Target, the archaeal CRISPR system Cms protein Csm2: MKKVYDDRYRRDRENPRELIEKLLSDLNRPPWKEISKTDGYADKFSGTLRLNTTQLRKFFDTVKNINDKLSSGKSWEEVEGEVWRLIPALKYAKARGLCDDHFVNFVEKGLGKVSRSSNKEEAFKNFAKIFEAVVAYSKYRGK
Starting binder, a 78-residue minibinder: GVEVSEEQVREVRRLLREELRKIISDPEERERAFREFTEIIIKAIEKYGDTPRESVLLMAELIKYGFTAEEVKNFTGL

Here is the predicted structure of the unmutated complex.
């Protein structure tokens, strides 16, 4: 019996790329209600992920620590090196099976949008909150 | 956990020396990195079951990006 492209699977499947676009639609003014609510973008996106939240706790702490430095008054230039090194660290985690391509793509696209923002500190702050919502929903799913 | 044999440890050391020569020119820095990263790579093999080659090459990418052994231990938990 073949299980290629069943309509139920197609209608029930979350589209990770579309959810990433919605999550990152506006880092200046994120649609916080739609991102954060039950069955919202972060909840749905977390459902598409393979993400080991326990073993990646230190990675998540690193994102928070960068945000804390910005909130304490450090400039983007002072933290930018730490920000960009998040990507190779995450690709290592993916190679270890701790996360999947969808999570890597989410972070890469988010940091790309931060880098193009006119206010990079605020954009990173908002990205970090969206990131935390995705991680929180992943934890609720028992990941 | 997977037990790591003496043969695997020797292969890690051989491969890591080869990779570090490509990345670090200063002999003292290279020897320090060799000692510190050998420990981390062996722990990674124990935890994930990699081959020595897989584990060394993955770690070499982090080293190329300037990660210290302390930074790697911090975010990986190794």
């Amino acid at each position: 019996m073949k299980k290629v492209y069943d309509d139920r699977y197609r209608r029930d499947r979350e589209n990770p790329r579309e959810l990433i676009e919605k999550l990152l639609s506006d880092l200046n003014r994120p649609p916080w209600k739609e991102i954060s609510k039950t069955d919202g973008y972060a909840d749905k996106f977390s459902g598409t992920l393979r993400l080991n939240t326990t073993q990646l706790r230190k990675f998540f702490d690193t994102v928070k620590n960068i945000n804390d430095k910005l909130s304490s008054g450090k400039s983007w230039e002072e933290v930018e090196g730490e920000v960009w090194r998040l990507i190779p660290a995450l690709k290592y985690a993916k190679a270890r099976g701790l996360c999947d391509d969808h999570f890597v793509n989410f972070v890469e696209k988010g940091l790309g949008k931060v880098s193009r923002s006119s206010n990079k500190e605020e954009a990173f702050k908002n990205f970090a909150k969206i990131f935390e919502a995705v991680v929180a929903y992943s934890k609720y799913r028992g990941k | 956990g997977v037990e790591v044999s003496e043969e695997q440890v020797r292969e890690v050391r051989r491969l890591l020396r080869e990779e570090l020569r490509k990345i670090i020119s200063d002999p003292e820095e290279r020897e320090r990195a060799f000692r510190e990263f050998t420990e981390i790579i062996i722990k990674a093999i124990e935890k994930y079951g990699d081959t020595p080659r897989e584990s060394v090459l993955l770690m070499a990418e982090l080293i190329k990006y300037g990660f210290t052994a302390e930074e790697v231990k911090n975010f990986t938990g190794l």

The binder sits on a patch of target helices running from T54 to T62 and from R85 to R96, with L98 in a loop beside them. Greasy and aromatic surface (F59, L86, P88, A89, Y92, A95) lies between positive charges at R85 and R96. At one end of the starting interface, binder Y48 lay against R96, D50 formed a salt bridge with it, and S55 hydrogen-bonded to it. In helix 3, L58, M59, L62 and Y65 covered Y92, A95 and P88. Beyond them, F67 met R85 and A89, E71 paired with R85, and F75 and T76 leaned on Y92, F75 also reaching A89. Every structure and every change in binding described here is a computational model's prediction; none was observed in an experiment. In each round, a set of edits was tried on the template, the best design so far.

The first round combined K47E, L62M and N74V. K47, in helix 2, only grazed target Q55, and N74, in helix 4, only grazed K58. L62, in helix 3, sat against P88 and Y92. Binding of the binder after K47E+L62M+N74V was predicted to be worse than the template's, so the template stayed. The model could not place this variant reliably, so its new contacts are unknown. The old contacts don't single out a culprit.

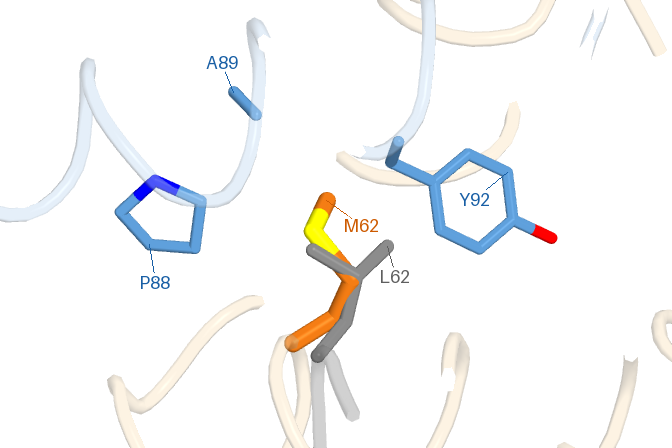
L62M beside target P88, A89 and Y92, with the old side chain gray, the new one orange and the target's residues blue. Throughout, dashed lines are the polar contacts of just the one model drawn; the description keeps to bonds found in a majority of the models.

The next round took K47L, D50S and L62K together. K47 had its slight touch on Q55, D50 its salt bridge with R96, and L62 its greasy contact with P88 and Y92. K47L+D50S+L62K yielded a binder predicted to grip the target far less firmly than the template, and it was dropped. Again there was no dependable pose. A likely factor is D50S, since serine carries no charge to pair with R96.

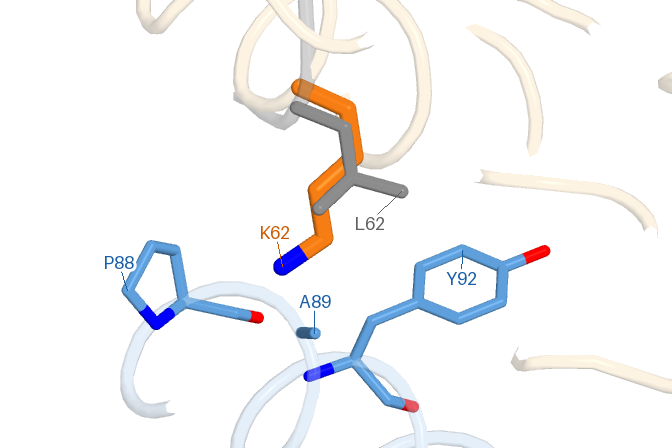
L62K laid onto the earlier design's pose, near target P88, A89 and Y92.

Round three brought Y65R, F67Y and F75L. Y65, late in helix 3, rested on P88; F67, in the following loop, covered R85 and A89; F75, in helix 4, covered A89 and Y92. The computed affinity of the Y65R+F67Y+F75L variant, set against the template, came out far behind, and the template was kept. No trustworthy contacts emerged. Perhaps Y65R hurt by bringing a positive charge to a spot where an aromatic ring had met a proline.

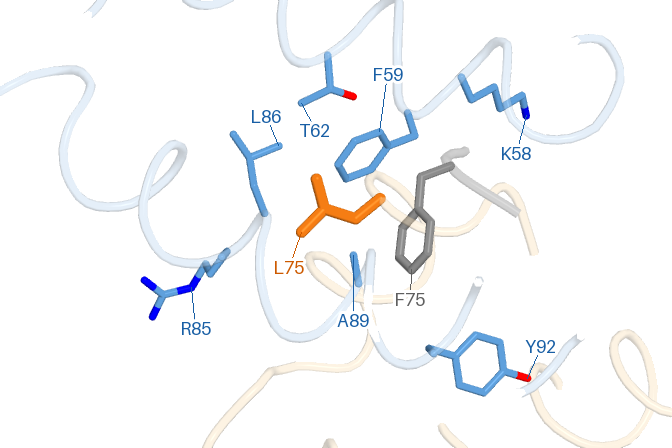
F75L with target K58, F59, T62, R85, L86, A89 and Y92.

Round four tested Y48A, L62M and F75Y. Y48 lay on R96, L62 on P88 and Y92, and F75 on A89 and Y92. As far as binding the target goes, Y48A+L62M+F75Y was predicted to be detrimental, plainly though not drastically, and the template held. The variant's pose was too uncertain to read. Y48A may have contributed, because alanine is too small to replace tyrosine's broad contact with R96.

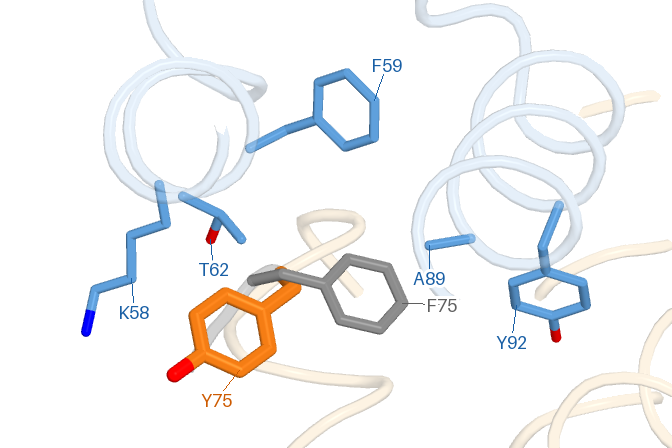
F75Y near target K58, F59, T62, A89 and Y92.

In round five the edits were Y48V, D50N and T76I. Y48 and D50 both engaged R96, while T76, in helix 4, touched Y92. Binding of the binder after Y48V+D50N+T76I was modelled as far worse than the template's, so none of it was carried forward. The model settled on no clear arrangement. Asparagine is close to aspartate in size but neutral, so loss of the salt bridge is a reasonable suspect.

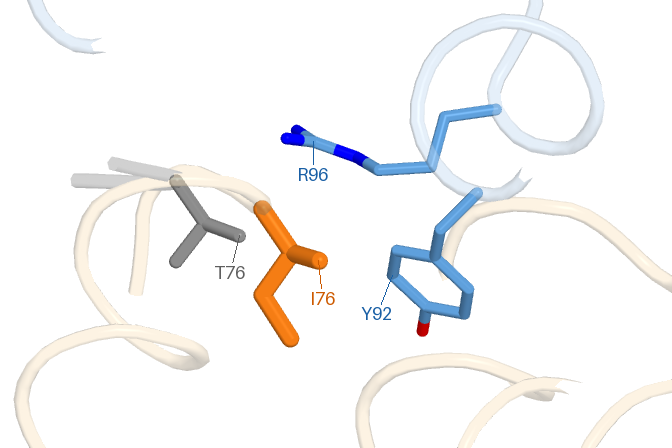
T76I with target Y92 and R96.

Round six changed K47H, Y65L and F75A. K47 had only its light touch on Q55; Y65 sat on P88, and F75 on A89 and Y92. K47H+Y65L+F75A yielded a binder expected to grip the target far less firmly than the template, which remained in place. Its contacts could not be resolved. F75A probably cost something, as it strips away most of a large greasy side chain.

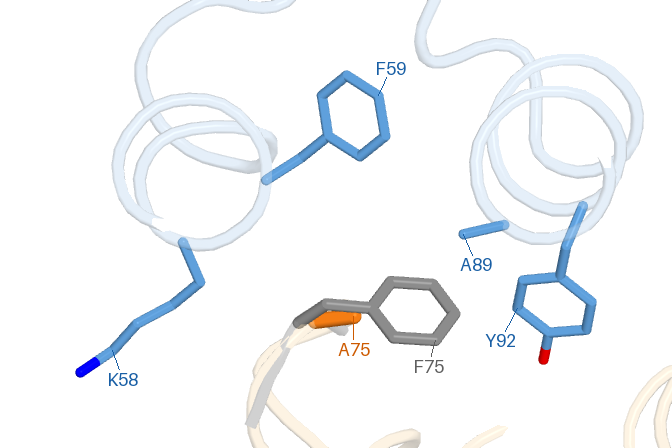
F75A laid onto the earlier design's pose, near target K58, F59, A89 and Y92.

Round seven joined Y48W, L58M and F67Y. Y48 covered R96, L58 in helix 3 met Y92 and A95, and F67 met R85 and A89. The predicted affinity of the Y48W+L58M+F67Y variant, set against the template, came out far behind, and the edits were discarded. With no firm pose, blame can't be assigned. One candidate is F67Y, which puts a polar hydroxyl on a ring that had touched A89.

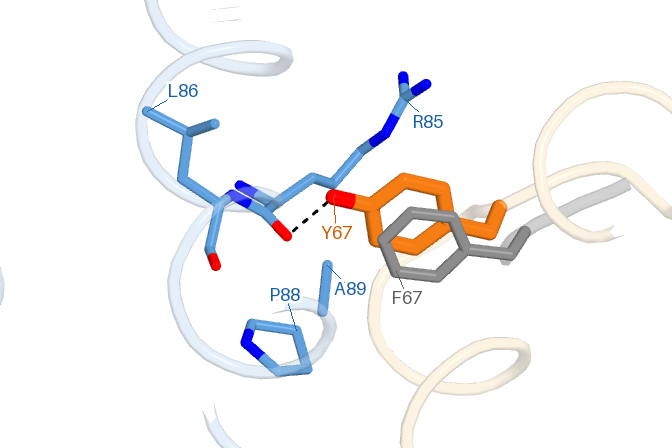
F67Y beside target R85, L86, P88 and A89.

Round eight tried G1N, Y65H and F67L. G1, at the loose front end, had no lasting contact with the target; Y65 sat on P88, and F67 on R85 and A89. As far as binding the target goes, G1N+Y65H+F67L was predicted to be beneficial, a plain gain, and it became the new template. H65 still rested on P88. L67 kept R85 but lost A89. E71 now lay along R85 as well as pairing with it, and F75 touched T62 and A89 instead of A89 and Y92. The two smaller side chains, H65 and L67, may have let their neighbors settle better, though the edits weren't tested apart.

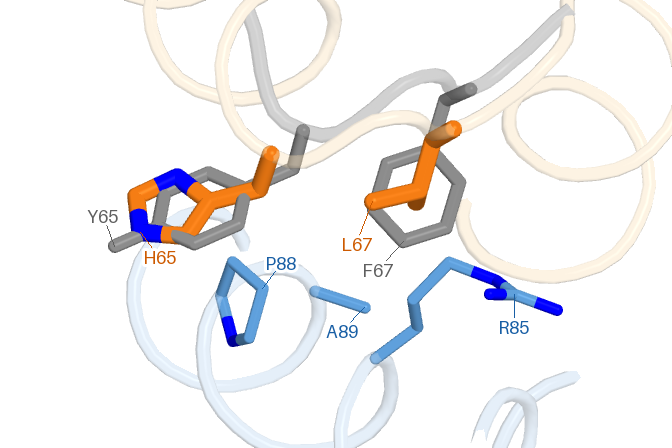
F67L and Y65H with target R85, P88 and A89.

On that template, round nine placed E3N, K43R and L58G. Neither E3, near the front end, nor K43, in helix 2, had a lasting target contact; L58 covered Y92 and A95. Binding of the binder after E3N+K43R+L58G was computed to be far worse than the template's, which therefore stood. No reliable pose came back. L58G is the likeliest cause, since glycine has no side chain to cover that greasy surface.

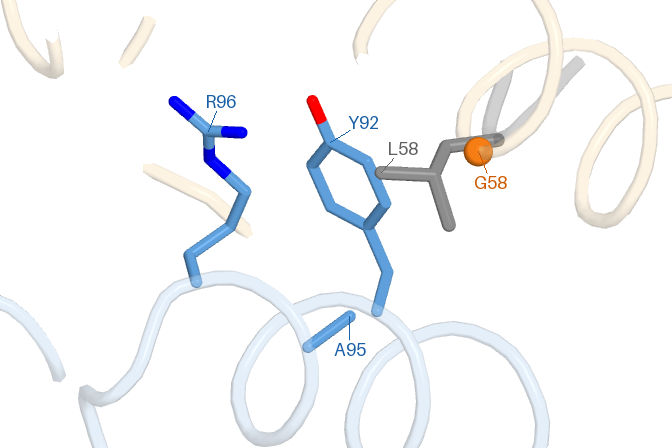
L58G near target Y92, A95 and R96.

Round ten put in D50H, L67A and F75H. D50 held its salt bridge with R96, L67 lay on R85, and F75 on T62 and A89. D50H+L67A+F75H yielded a binder predicted to grip the target far less firmly than the template, so it went no further. The new contacts stayed unclear. Histidine can't supply the negative charge that D50 offered R96, which may explain part of the loss.

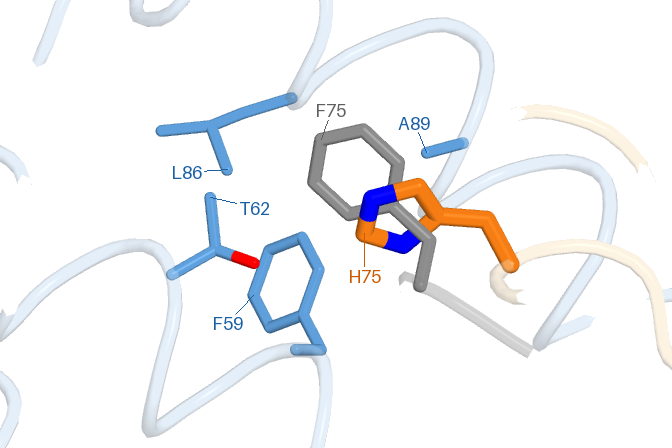
F75H with target F59, T62, L86 and A89.

Round eleven swapped in K47Y, Y48M and L62A. K47 brushed Q55, Y48 lay on R96, and L62 filled in against P88 and Y92. The modelled affinity of the K47Y+Y48M+L62A variant, set against the template, came out far behind, and the template was retained. The model offered no pose worth interpreting. L62A plausibly mattered, because alanine is much smaller than leucine and covers less greasy surface.

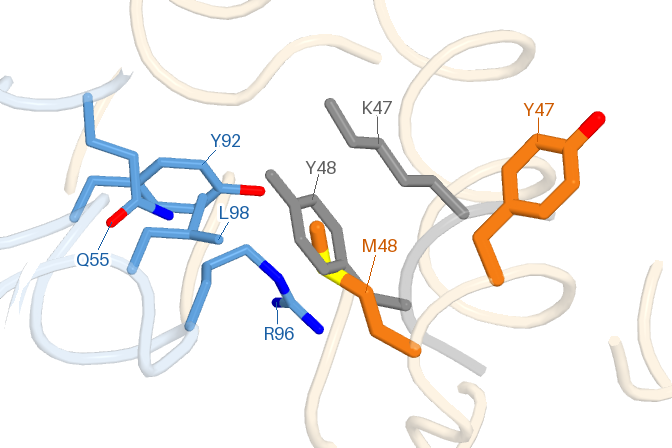
Y48M and K47Y near target Q55, Y92, R96 and L98.

Round twelve consisted of D50E, L67P and G77D. D50 paired with R96, L67 touched R85, and G77, in the tail loop, just reached K58. As far as binding the target goes, D50E+L67P+G77D was predicted to be strongly detrimental, and it was set aside. No placement could be trusted. D50E keeps the negative charge, so charge loss isn't the answer here; proline's stiff ring may be a poor stand-in for leucine at position 67.

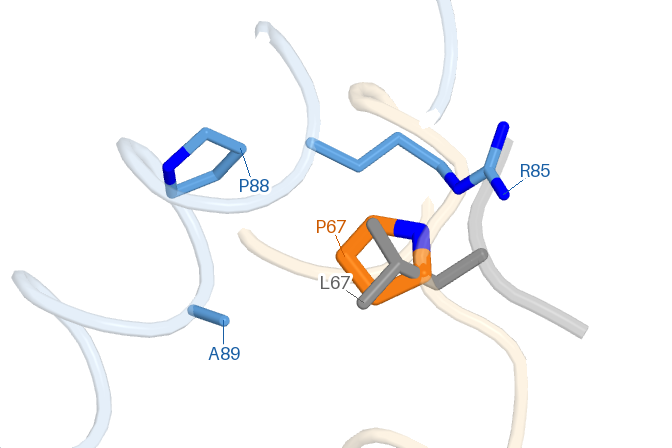
L67P beside target R85, P88 and A89.

Round thirteen made L62F, E71K and F75M. L62 touched P88 and Y92, E71 in helix 4 both lay on R85 and formed a salt bridge with it, and F75 met T62 and A89. Binding of the binder after L62F+E71K+F75M was expected to be far worse than the template's, leaving the template unchanged. Its pose was unresolved. E71K likely hurt: it sets a positive charge against the positive R85.

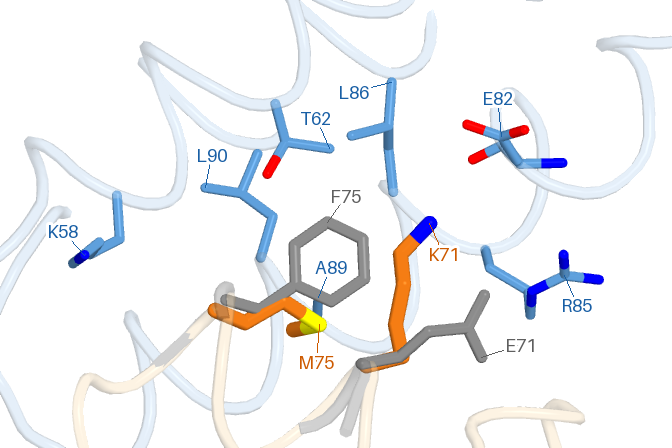
F75M and E71K laid onto the earlier design's pose, with target K58, T62, E82, R85, L86, A89 and L90.

Round fourteen paired L58M and F75L with G77Q. L58 covered Y92 and A95, F75 covered T62 and A89, and G77 only skimmed K58. L58M+F75L+G77Q yielded a binder predicted to grip the target far more firmly than the template, and it took over that role. M58 now met Y92 and R96. L75 lay among F59, T62, L86 and A89, while its backbone hydrogen-bonded to Q55. Q77 hydrogen-bonded to Q55 and also covered K58. Elsewhere, L67 gained P88 and L78 gained Y92. The added polar and greasy contacts probably helped together; no edit was isolated. L58M and F75L had each appeared in a losing set before, so context matters.

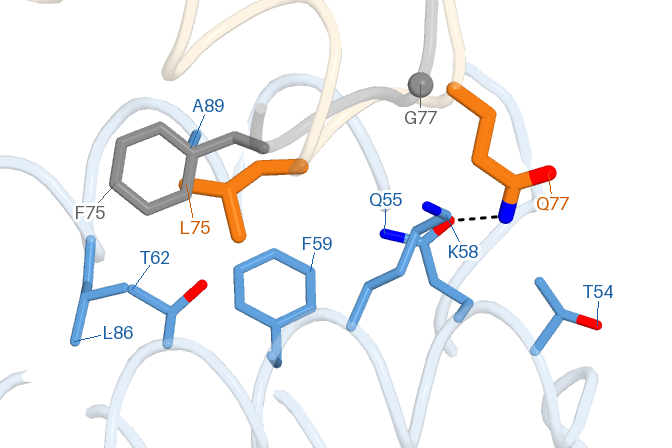
F75L and G77Q with target T54, Q55, K58, F59, T62, L86 and A89.

Round fifteen introduced Y48E, M58H and T76W. Y48 covered R96, M58 touched Y92 and R96, and T76 touched Y92. The computed affinity of the Y48E+M58H+T76W variant, set against the template, came out far behind, and the edits were not kept. The model couldn't fix the new contacts. Tryptophan is far bulkier than threonine, so T76W may have crowded the space near Y92.

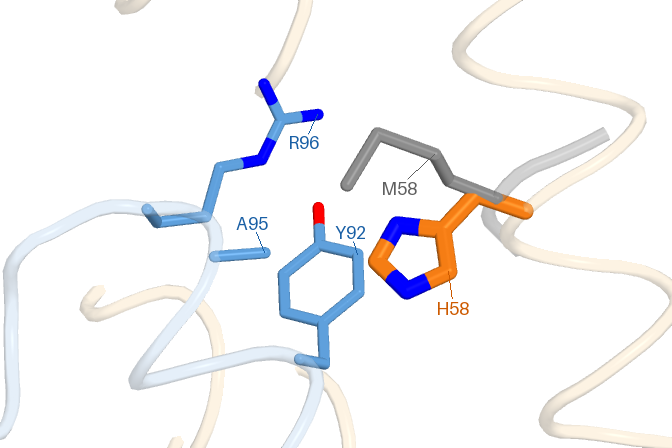
M58H laid onto the earlier design's pose, near target Y92, A95 and R96.

Round sixteen used Y48W, E71K and L75I. Y48 lay on R96 and E71 was paired with R85; L75 touched F59, T62, L86 and A89, with its backbone bonded to Q55. As far as binding the target goes, Y48W+E71K+L75I was predicted to be heavily detrimental, so the template survived. No confident contacts can be listed. As before, a lysine at position 71 would face R85 with like charge, a probable contributor.

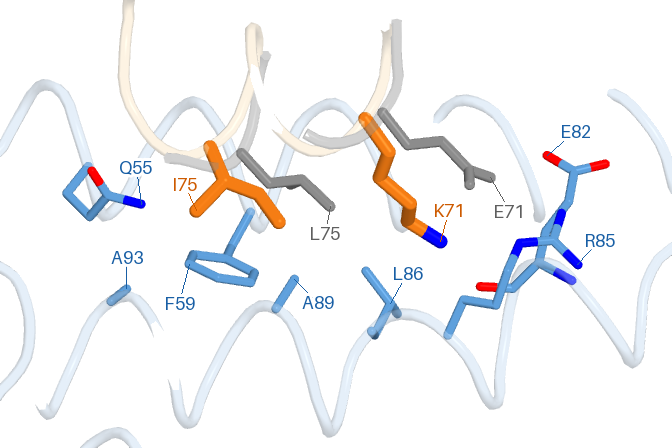
L75I and E71K laid onto the earlier design's pose, with target Q55, F59, E82, R85, L86, A89 and A93.

Round seventeen carried D50L, L62Y and L67M. D50 was bridged to R96, L62 sat on P88 and Y92, and L67 on R85, P88 and A89. Binding of the binder after D50L+L62Y+L67M was predicted to be far worse than the template's, and the template was left as it was. The pose was again unreliable. Leucine can't form a salt bridge, so D50L probably cost the link to R96.

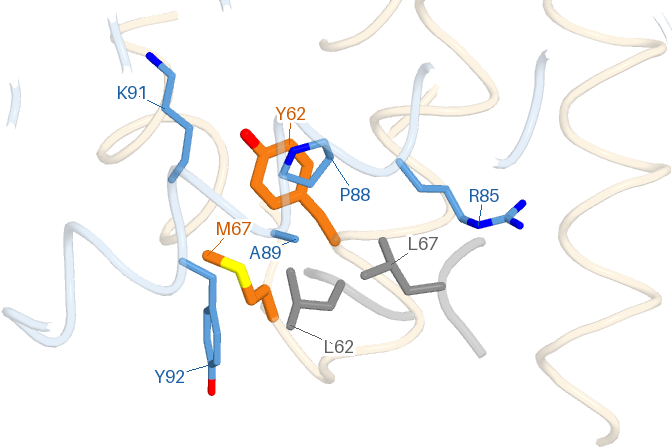
L62Y and L67M beside target R85, P88, A89, K91 and Y92.

Round eighteen tried S55A, L67S and N74E. S55, in helix 3, now made only slight contact with R96; L67 covered R85, P88 and A89, and N74 hydrogen-bonded to T62. S55A+L67S+N74E yielded a binder modelled as gripping the target far less firmly than the template, so it was rejected. Its contacts remained undefined. L67S may be to blame in part, as serine is small and polar where leucine had covered P88 and A89.

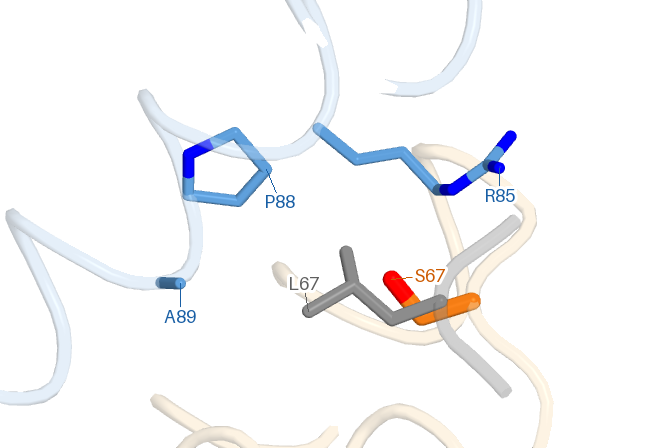
L67S with target R85, P88 and A89.

The overall best was thus the template from round fourteen, carrying G1N, Y65H, F67L, L58M, F75L and G77Q, and predicted to bind far better than the start: NVEVSEEQVREVRRLLREELRKIISDPEERERAFREFTEIIIKAIEKYGDTPRESVLMMAELIKHGLTAEEVKNLTQL

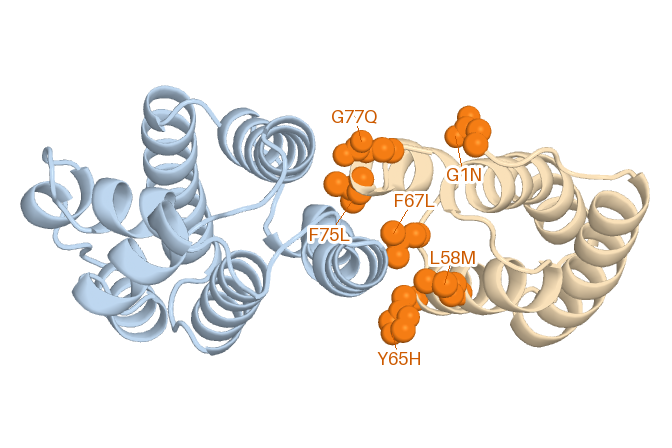
The whole final complex, with the target pale blue, the binder pale orange, and the side chains that differ from the start shown as orange spheres.

What does this target want from a binder? The predictions favor a negative charge at each end of the site: D50 for R96 and E71 for R85. Neutral residues at 50 and lysine at 71 appeared only in losing sets, and even D50E lost, though alongside other edits. Y48 is best left as tyrosine over R96; every replacement there, tryptophan included, fell in a losing set. Between the charges, the predictions favor greasy side chains of moderate size: M58 and M59 by Y92, L62 by P88 and Y92, L67 by R85, P88 and A89, and L75 among F59, T62, L86 and A89. M59 was never varied. H65 suits P88 in the best design, while arginine and leucine there came with losses. Near Q55, K58 and T62, polar partners look useful: Q77 and N74. T76 is best kept small. The things to avoid are lost or reversed charge facing the arginines, and side chains cut down to glycine, alanine or serine on the greasy surface. Because edits always came in threes, these are leanings, not proofs for single positions.